# Substitutions in a nanobody against a Sphaerochaeta DUF5655 protein

The target was a DUF5655 domain-containing protein from Sphaerochaeta.

Target sequence, possibly one domain of the protein: MEADDFFSGYPQAKNLFEEIMYKISYLGAIRLEISKSQISLIGQSTFAYFWIPSRYLKGKSVAPLVLSIPLSYHDETVPWKEVTKIQEHWFMHHLEIWEKTSFTNSVLSVLATAFTGGKPIEK

Starting nanobody, numbered sequentially along the chain: QVQLQESGGGLVQAGGSLRLSCAVSGIDSFILAMYWYRQAPGKQRELVAIISGGGRTEYADSAKGRFTISRDNTKNTVYLQMDNLKPEDTAVYYCNAETMDGSYWGQGTQVTVSS

Nothing was measured in a lab, so every structure and outcome here is a computed prediction.

Mutant 1. With G53R in CDR2, the nanobody was predicted to bind much more weakly than the starting design. Gly53 had only grazed the target's loop residues Ser37 and Gln38, and the mutant could not be placed reliably on the target. Arginine adds a long, charged side chain where there was none, which this design may have been unable to accommodate.

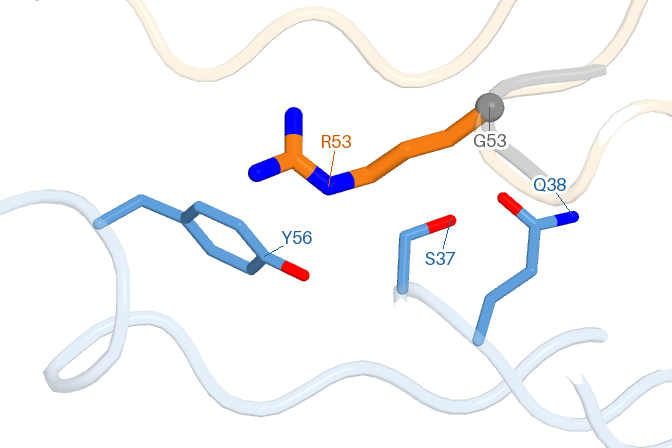
G53R overlaid on the earlier pose near target Ser37, Gln38 and Tyr56, with the old residue in gray, the new in orange and the target's residues in blue. Only one of the repeated predictions is pictured each time, with dashes for its possible hydrogen bonds; the discussion ignores those that don't recur across predictions.

Mutant 2. G53R was paired with R56K, also in CDR2, and predicted binding was again far weaker. The binder's Arg56 had rested against target Glu33 and Ile42. Lysine keeps the positive charge but gives up arginine's flat, hydrogen-bonding tip. No dependable complex emerged, so R56K did not rescue G53R, and the starting design remained the best design so far.

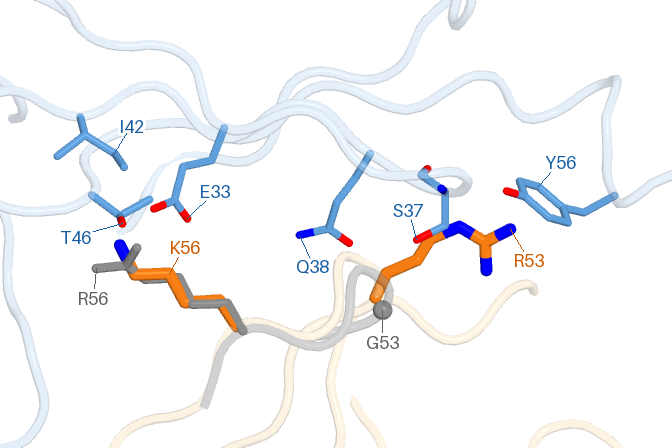
R56K and G53R overlaid on the earlier pose, with target Glu33, Ser37, Gln38, Ile42, Thr46 and Tyr56.

Mutant 3. E58N in CDR2, together with E98V and M100L in CDR3, was expected to reduce affinity sharply. Glu58 had touched target Ile121, while Glu98 had lain against target Thr84 and Met92 and hydrogen-bonded to His94. Met100 had nestled among target Trp51, Val66, Lys81 and His94. Valine cannot make that side-chain hydrogen bond, and leucine is shorter and more branched than methionine, but with the mutant's position uncertain, no single substitution could be blamed.

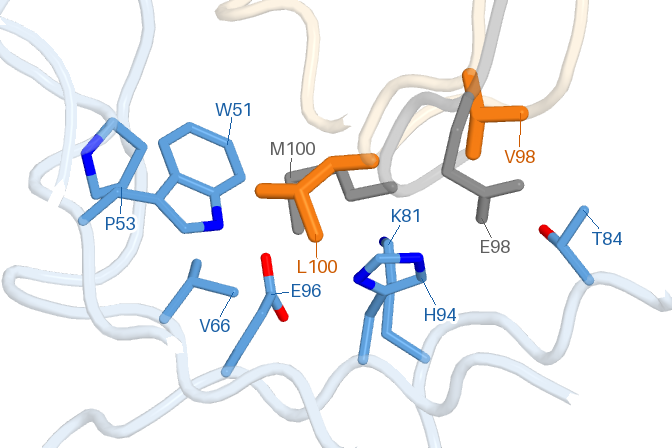
M100L and E98V near target Trp51, Val66, Lys81, Thr84 and His94.

Mutant 4. The CDR3 pair T99I and M100F was inferior by the score. Thr99 had made only glancing contact with target His94, whereas Met100 had been well surrounded by the target. Both substitutions added hydrophobic bulk, and the model found no convincing way to dock the result.

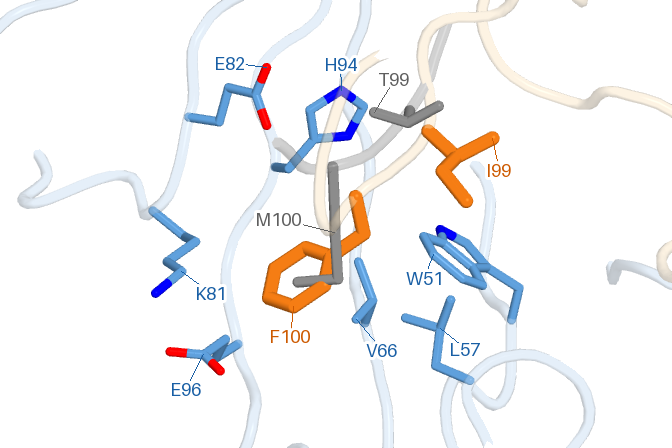
M100F and T99I beside target Trp51, Val66, Lys81 and His94.

Mutant 5. S52A in CDR2 gave what was expected to be a weaker binder. Ser52 had just brushed target Gln38, and alanine removed only its hydroxyl group, yet the binding arrangement became uncertain. So light a contact did not readily explain the loss.

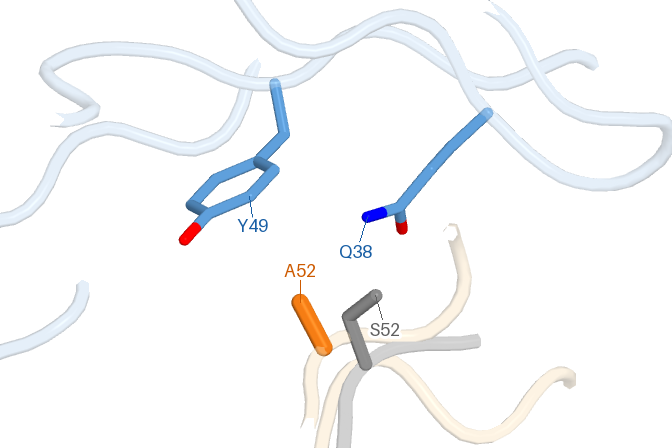
S52A with target Gln38 and Tyr49.

Mutant 6. Predicted binding was weaker when S29A and Y35N in CDR1 were combined with Y59N in CDR2. Ser29 and Tyr59 had been marginal, skimming target Leu57 and Ile121 respectively, but Tyr35 had packed against target Ile86 on a strand. Replacing that ring with a small polar amide plausibly cost hydrophobic contact, although the substitutions were not separated and no trustworthy complex was obtained.

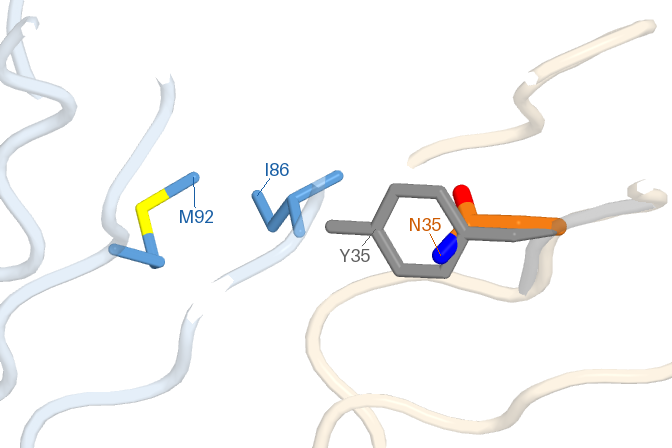
Y35N overlaid on the earlier pose, next to target Ile86 and Met92.

Mutant 7. L32I in CDR1 was expected to reduce affinity. Leu32 had sat against the target's strand residues Tyr49 and Met92, and the mutant had no well-defined placement. Isoleucine is the same size and similarly hydrophobic but branches closer to the backbone, which suggested that shape mattered here.

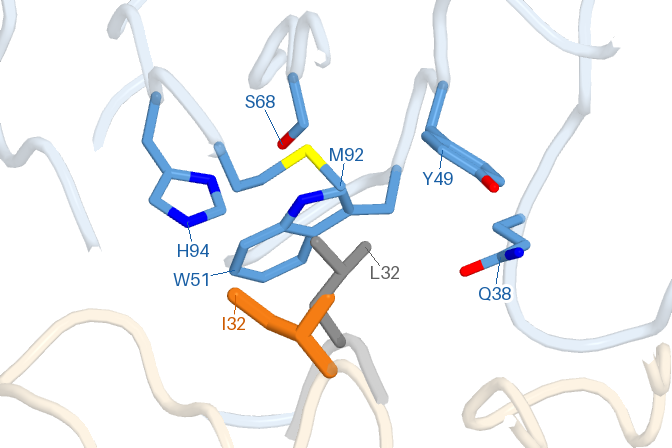
L32I among target Tyr49, Trp51, Met92 and His94.

Mutant 8. Carrying F30Y in CDR1 and G54K in CDR2, this mutant was predicted to bind far more weakly. Phe30 had leaned on target Ser37, Trp51 and Tyr56, and Gly54 had passed lightly by target Ser35 and Gln38. A new hydroxyl among aromatic neighbors or a long lysine beside the target's loop could each have interfered. The modelled complex was too doubtful to tell which.

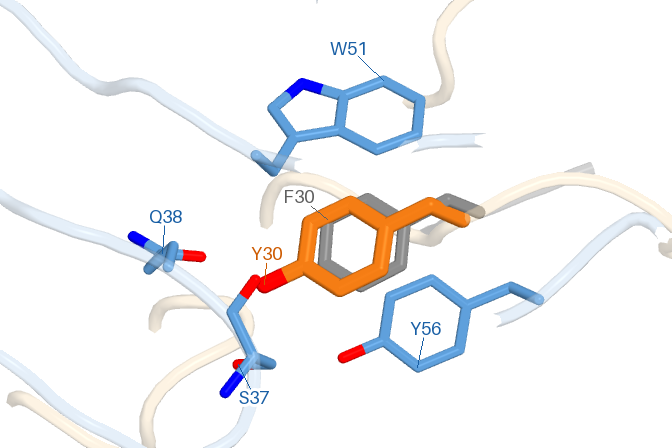
F30Y overlaid on the earlier pose, with target Ser37, Gln38, Trp51 and Tyr56.

Mutant 9. M100F on its own was inferior by the score and left the docking unresolved. This showed that the CDR3 substitution could cause a predicted loss without T99I. The space bounded by target Trp51, Val66, Lys81 and His94 probably suited a flexible, unbranched methionine better than a rigid ring.

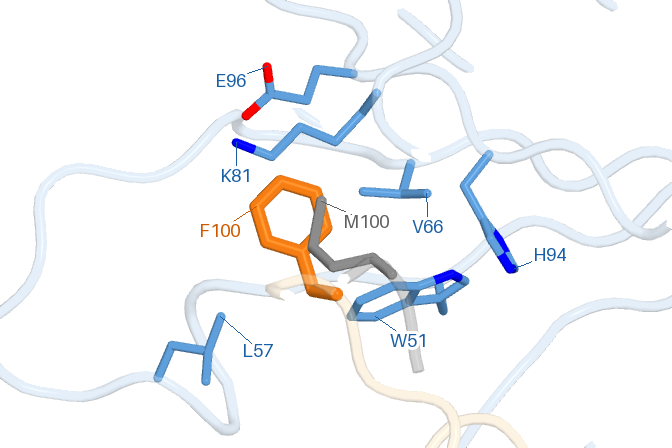
M100F surrounded by target Trp51, Val66, Lys81 and His94.

Mutant 10. S29N, Y59F and S103W, one in each CDR, were together expected to make a much weaker binder. The original residues had all been peripheral, with Ser29 near target Leu57, Tyr59 near Ile121 and Ser103 near Thr84. Tryptophan was the largest change in size, but these faint contacts did not explain why the mutant lacked a credible binding mode. The starting design was still the best design so far.

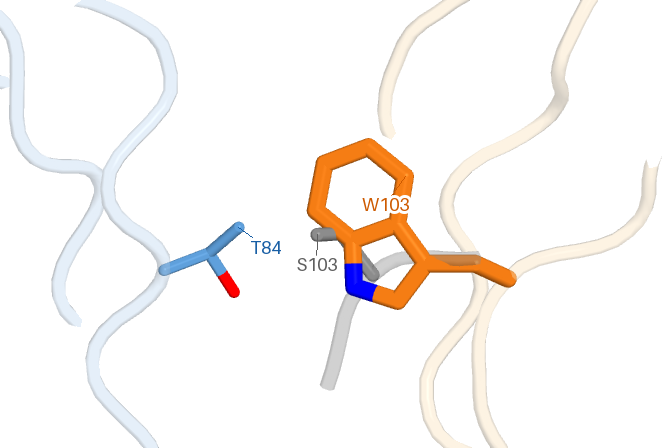
S103W beside target Thr84.

Mutant 11. A33W in CDR1 was combined with G53R and R56K, and the nanobody was predicted to bind more tightly. Ala33 had made no consistent contact, whereas Trp33 packed against target Tyr49 and Met92. Arg53 lay against target Ser37, and Lys56 hydrogen-bonded to target Thr46 in place of arginine's contacts with Glu33 and Ile42. Elsewhere, Phe30 exchanged target Ser37 for Leu57, and Glu98 lost target Met92. Since this mutant differed from mutant 2 only by A33W, the tryptophan made the difference, probably by covering a hydrophobic patch that alanine could not reach. All three substitutions were carried forward in the new best design so far.

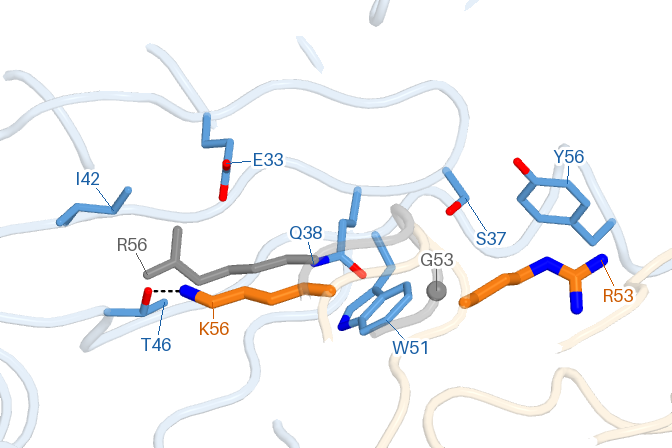
R56K and G53R with target Glu33, Ser37, Gln38, Ile42, Thr46 and Tyr56.

Mutant 12. Adding G102H and S103D in CDR3 to that design was expected to reduce affinity greatly. Gly102 and Ser103 had only skirted target Glu82 and Thr84 respectively, and the mutant found no settled position. Aspartate may have been repelled by Glu82, or the loop may have needed glycine's flexibility. Neither substitution was kept.

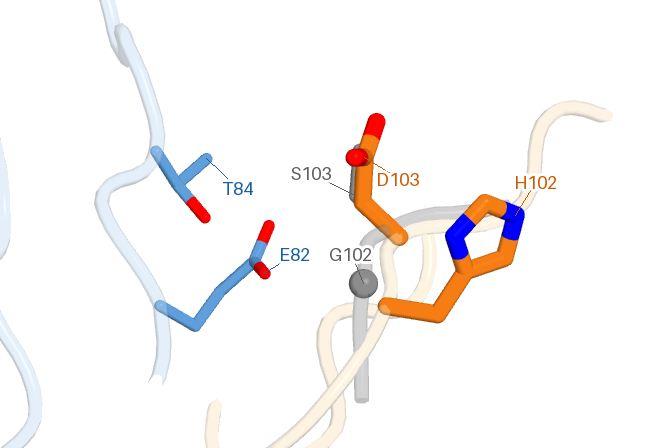
G102H and S103D overlaid on the earlier pose, near target Glu82 and Thr84.

Mutant 13. S52A returned alongside E98S in CDR3, and the pair was expected to enhance affinity. In the best design so far, Ser52 had hydrogen-bonded to target Gln38, which Ala52 merely grazed. Glu98 had packed against target Thr84 and hydrogen-bonded to both Thr84 and His94, while Ser98 kept just the bond to Thr84. These lost contacts did not explain the gain, though a small neutral residue may have been easier to bury than glutamate. S52A had been unfavorable alone, but in a different background, so the credit could not be divided. Both substitutions were retained.

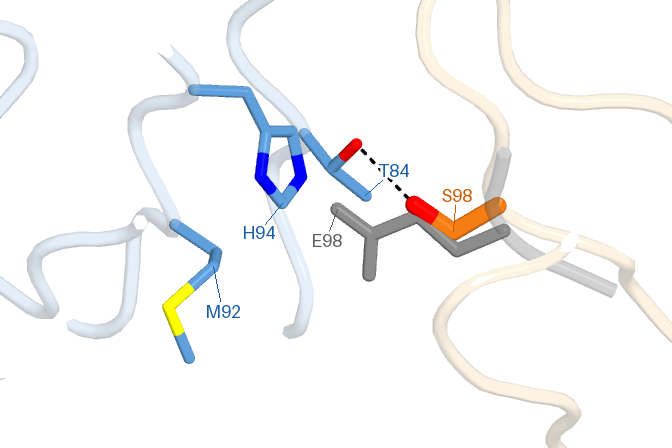
E98S next to target Thr84, Met92 and His94.

Mutant 14. With K56N in CDR2 and G102K in CDR3, predicted binding was weaker than for mutant 13. Lys56 had by then formed a salt bridge with target Glu33, and Asn56 replaced it with hydrogen bonds to Glu33 and Gln38. Lys102, like the glycine before it, hardly met target Glu82. The Gly54 backbone switched its hydrogen bond from target Ser37 to Gln38, and Met100 gained contact with target Glu96. Losing the charge pair was a plausible cause, though K56N was not tested alone.

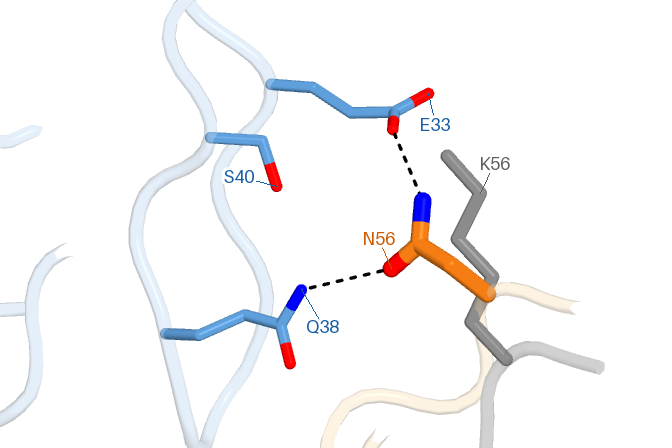
K56N with target Glu33, Gln38 and Ser40.

Mutant 15. D28K in CDR1 with R53V in CDR2 was far inferior by the score. Asp28 had made a salt bridge and a backbone hydrogen bond with target Lys60, and Lys28 kept only the backbone bond while bringing like charges together. Arg53 had stretched along target Ser37 and the helix residue Tyr56, but the short valine scarcely reached Ser37. Either loss could have mattered, and a new contact between Met100 and target Glu96 did not compensate.

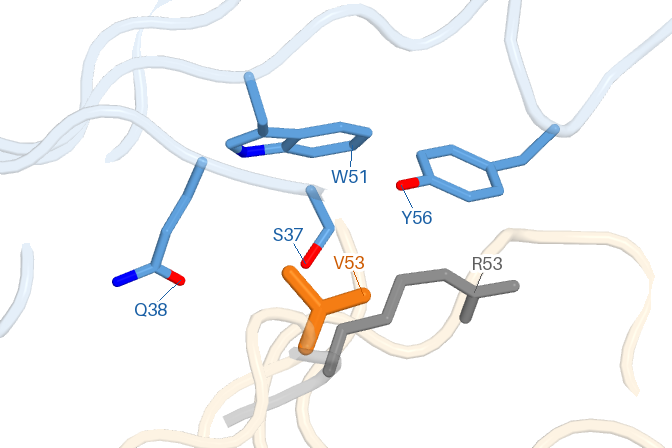
R53V near target Ser37, Gln38, Trp51 and Tyr56.

Mutant 16. W33A, K56S and M100F together were predicted to bind much more weakly. In the best design so far, Trp33 had spread over target Tyr49, Trp51, Ser68, Met92 and His94. Lys56 had paired with target Glu33, and Met100 had packed against target Val66, Lys81 and His94. Altering all three left no reliable complex, consistent with the earlier evidence for tryptophan at 33 and against phenylalanine at 100.

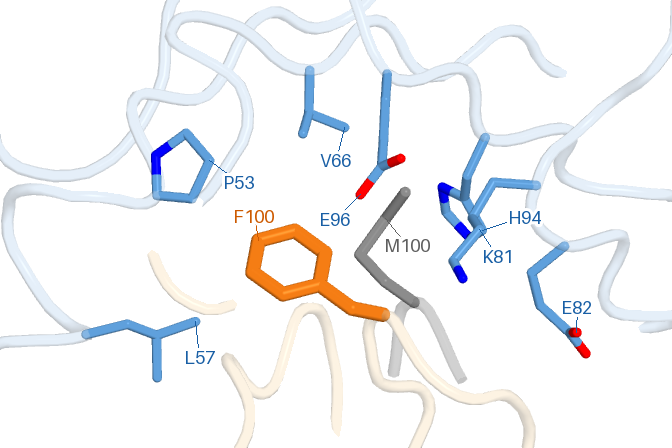
M100F overlaid on the earlier pose, among target Val66, Lys81, His94 and Glu96.

Mutant 17. The CDR3 substitutions S98R and S103L were expected to yield a far weaker binder. Ser98 had hydrogen-bonded to target Thr84, and Ser103 had lightly touched target Glu82 and Thr84. Both replacements were larger and might have crowded this strand, but the model could not position the mutant with any certainty. Mutant 13 remained the best design so far.

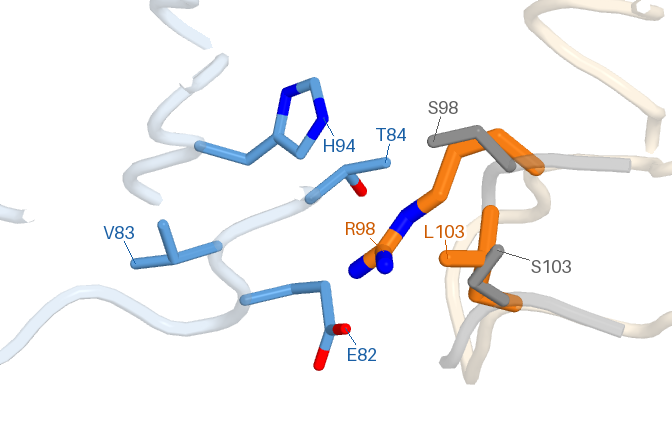
S98R and S103L overlaid on the earlier pose, with target Glu82, Val83, Thr84 and His94.

Mutant 18. L32M in CDR1 was expected to enhance affinity greatly. Met32 packed against target Trp51 and His94, just as Leu32 had in the best design so far, so the contacts alone did not account for the gain. An unbranched, flexible side chain may have fitted those rings more closely, an idea compatible with the earlier result for isoleucine. Meanwhile, the Gly54 backbone moved its hydrogen bond from target Ser37 to Gln38, and framework Leu47 lost contact with target Ile86 and Gln87. L32M was carried forward.

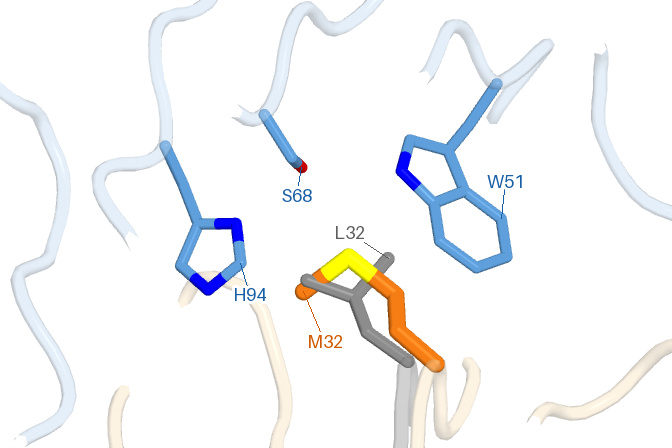
L32M beside target Trp51, Ser68 and His94.

Mutant 19. Y35V in CDR1 was predicted to bind more weakly than mutant 18. Tyr35 had packed against target Ile86, whereas Val35 made no lasting contact, and a new contact between the binder's Ile50 and Ile86 did not make up for it. Valine is hydrophobic but was probably too short, in keeping with the loss in mutant 6, where this tyrosine had also been replaced by something smaller.

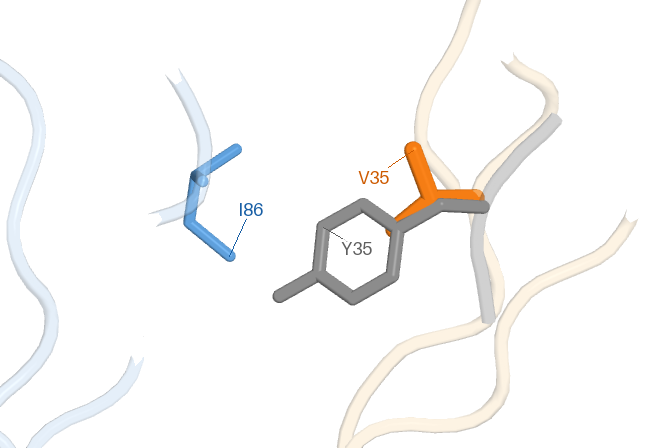
Y35V with target Ile86.

The best design overall was mutant 18, carrying L32M, A33W, S52A, G53R, R56K and E98S. Its interface was modelled with confidence, and it was expected to be a much stronger binder than the starting nanobody.

Final sequence: QVQLQESGGGLVQAGGSLRLSCAVSGIDSFIMWMYWYRQAPGKQRELVAIIARGGKTEYADSAKGRFTISRDNTKNTVYLQMDNLKPEDTAVYYCNASTMDGSYWGQGTQVTVSS

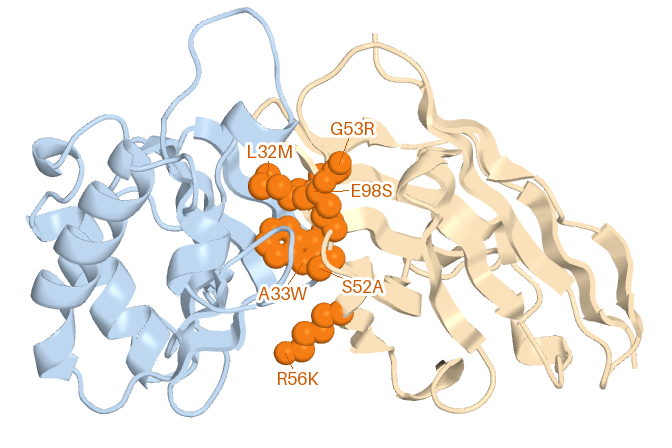
The whole final complex, with the target in pale blue, the binder in pale orange and the side chains that differ from the start as orange spheres.

The predictions favored a binder that covered the target's strands with well-fitted hydrophobic side chains. The clearest preferences were tryptophan at binder position 33, over target Tyr49, Trp51, Ser68, Met92 and His94, and methionine at 32, against Trp51 and His94. Methionine also suited position 100, beside target Val66, Lys81 and His94, and a long aromatic side chain at 35 reached target Ile86. In the final model, Phe30 extended this surface across target Trp51, Pro53, Tyr56 and Leu57. Leu47 and Ile50 met target Trp90, and framework Tyr37 hydrogen-bonded to the backbone of target Ile86.

Around that core, the favored design matched the target's charges, with Lys56 opposite Glu33 and Asp101 opposite Lys81. It kept a small polar residue at 98, and glycine at 54, whose backbone bonded to target Gln38. Arg53 lay along target Ser37 and Tyr56, but was favorable only in designs that also had Trp33. The predictions argued against isoleucine at 32, a small residue at 35 and phenylalanine at 100. On the less direct evidence of combined substitutions, they also disfavored a positive charge at 28, loss of the charge at 56, and larger side chains at 102 and 103.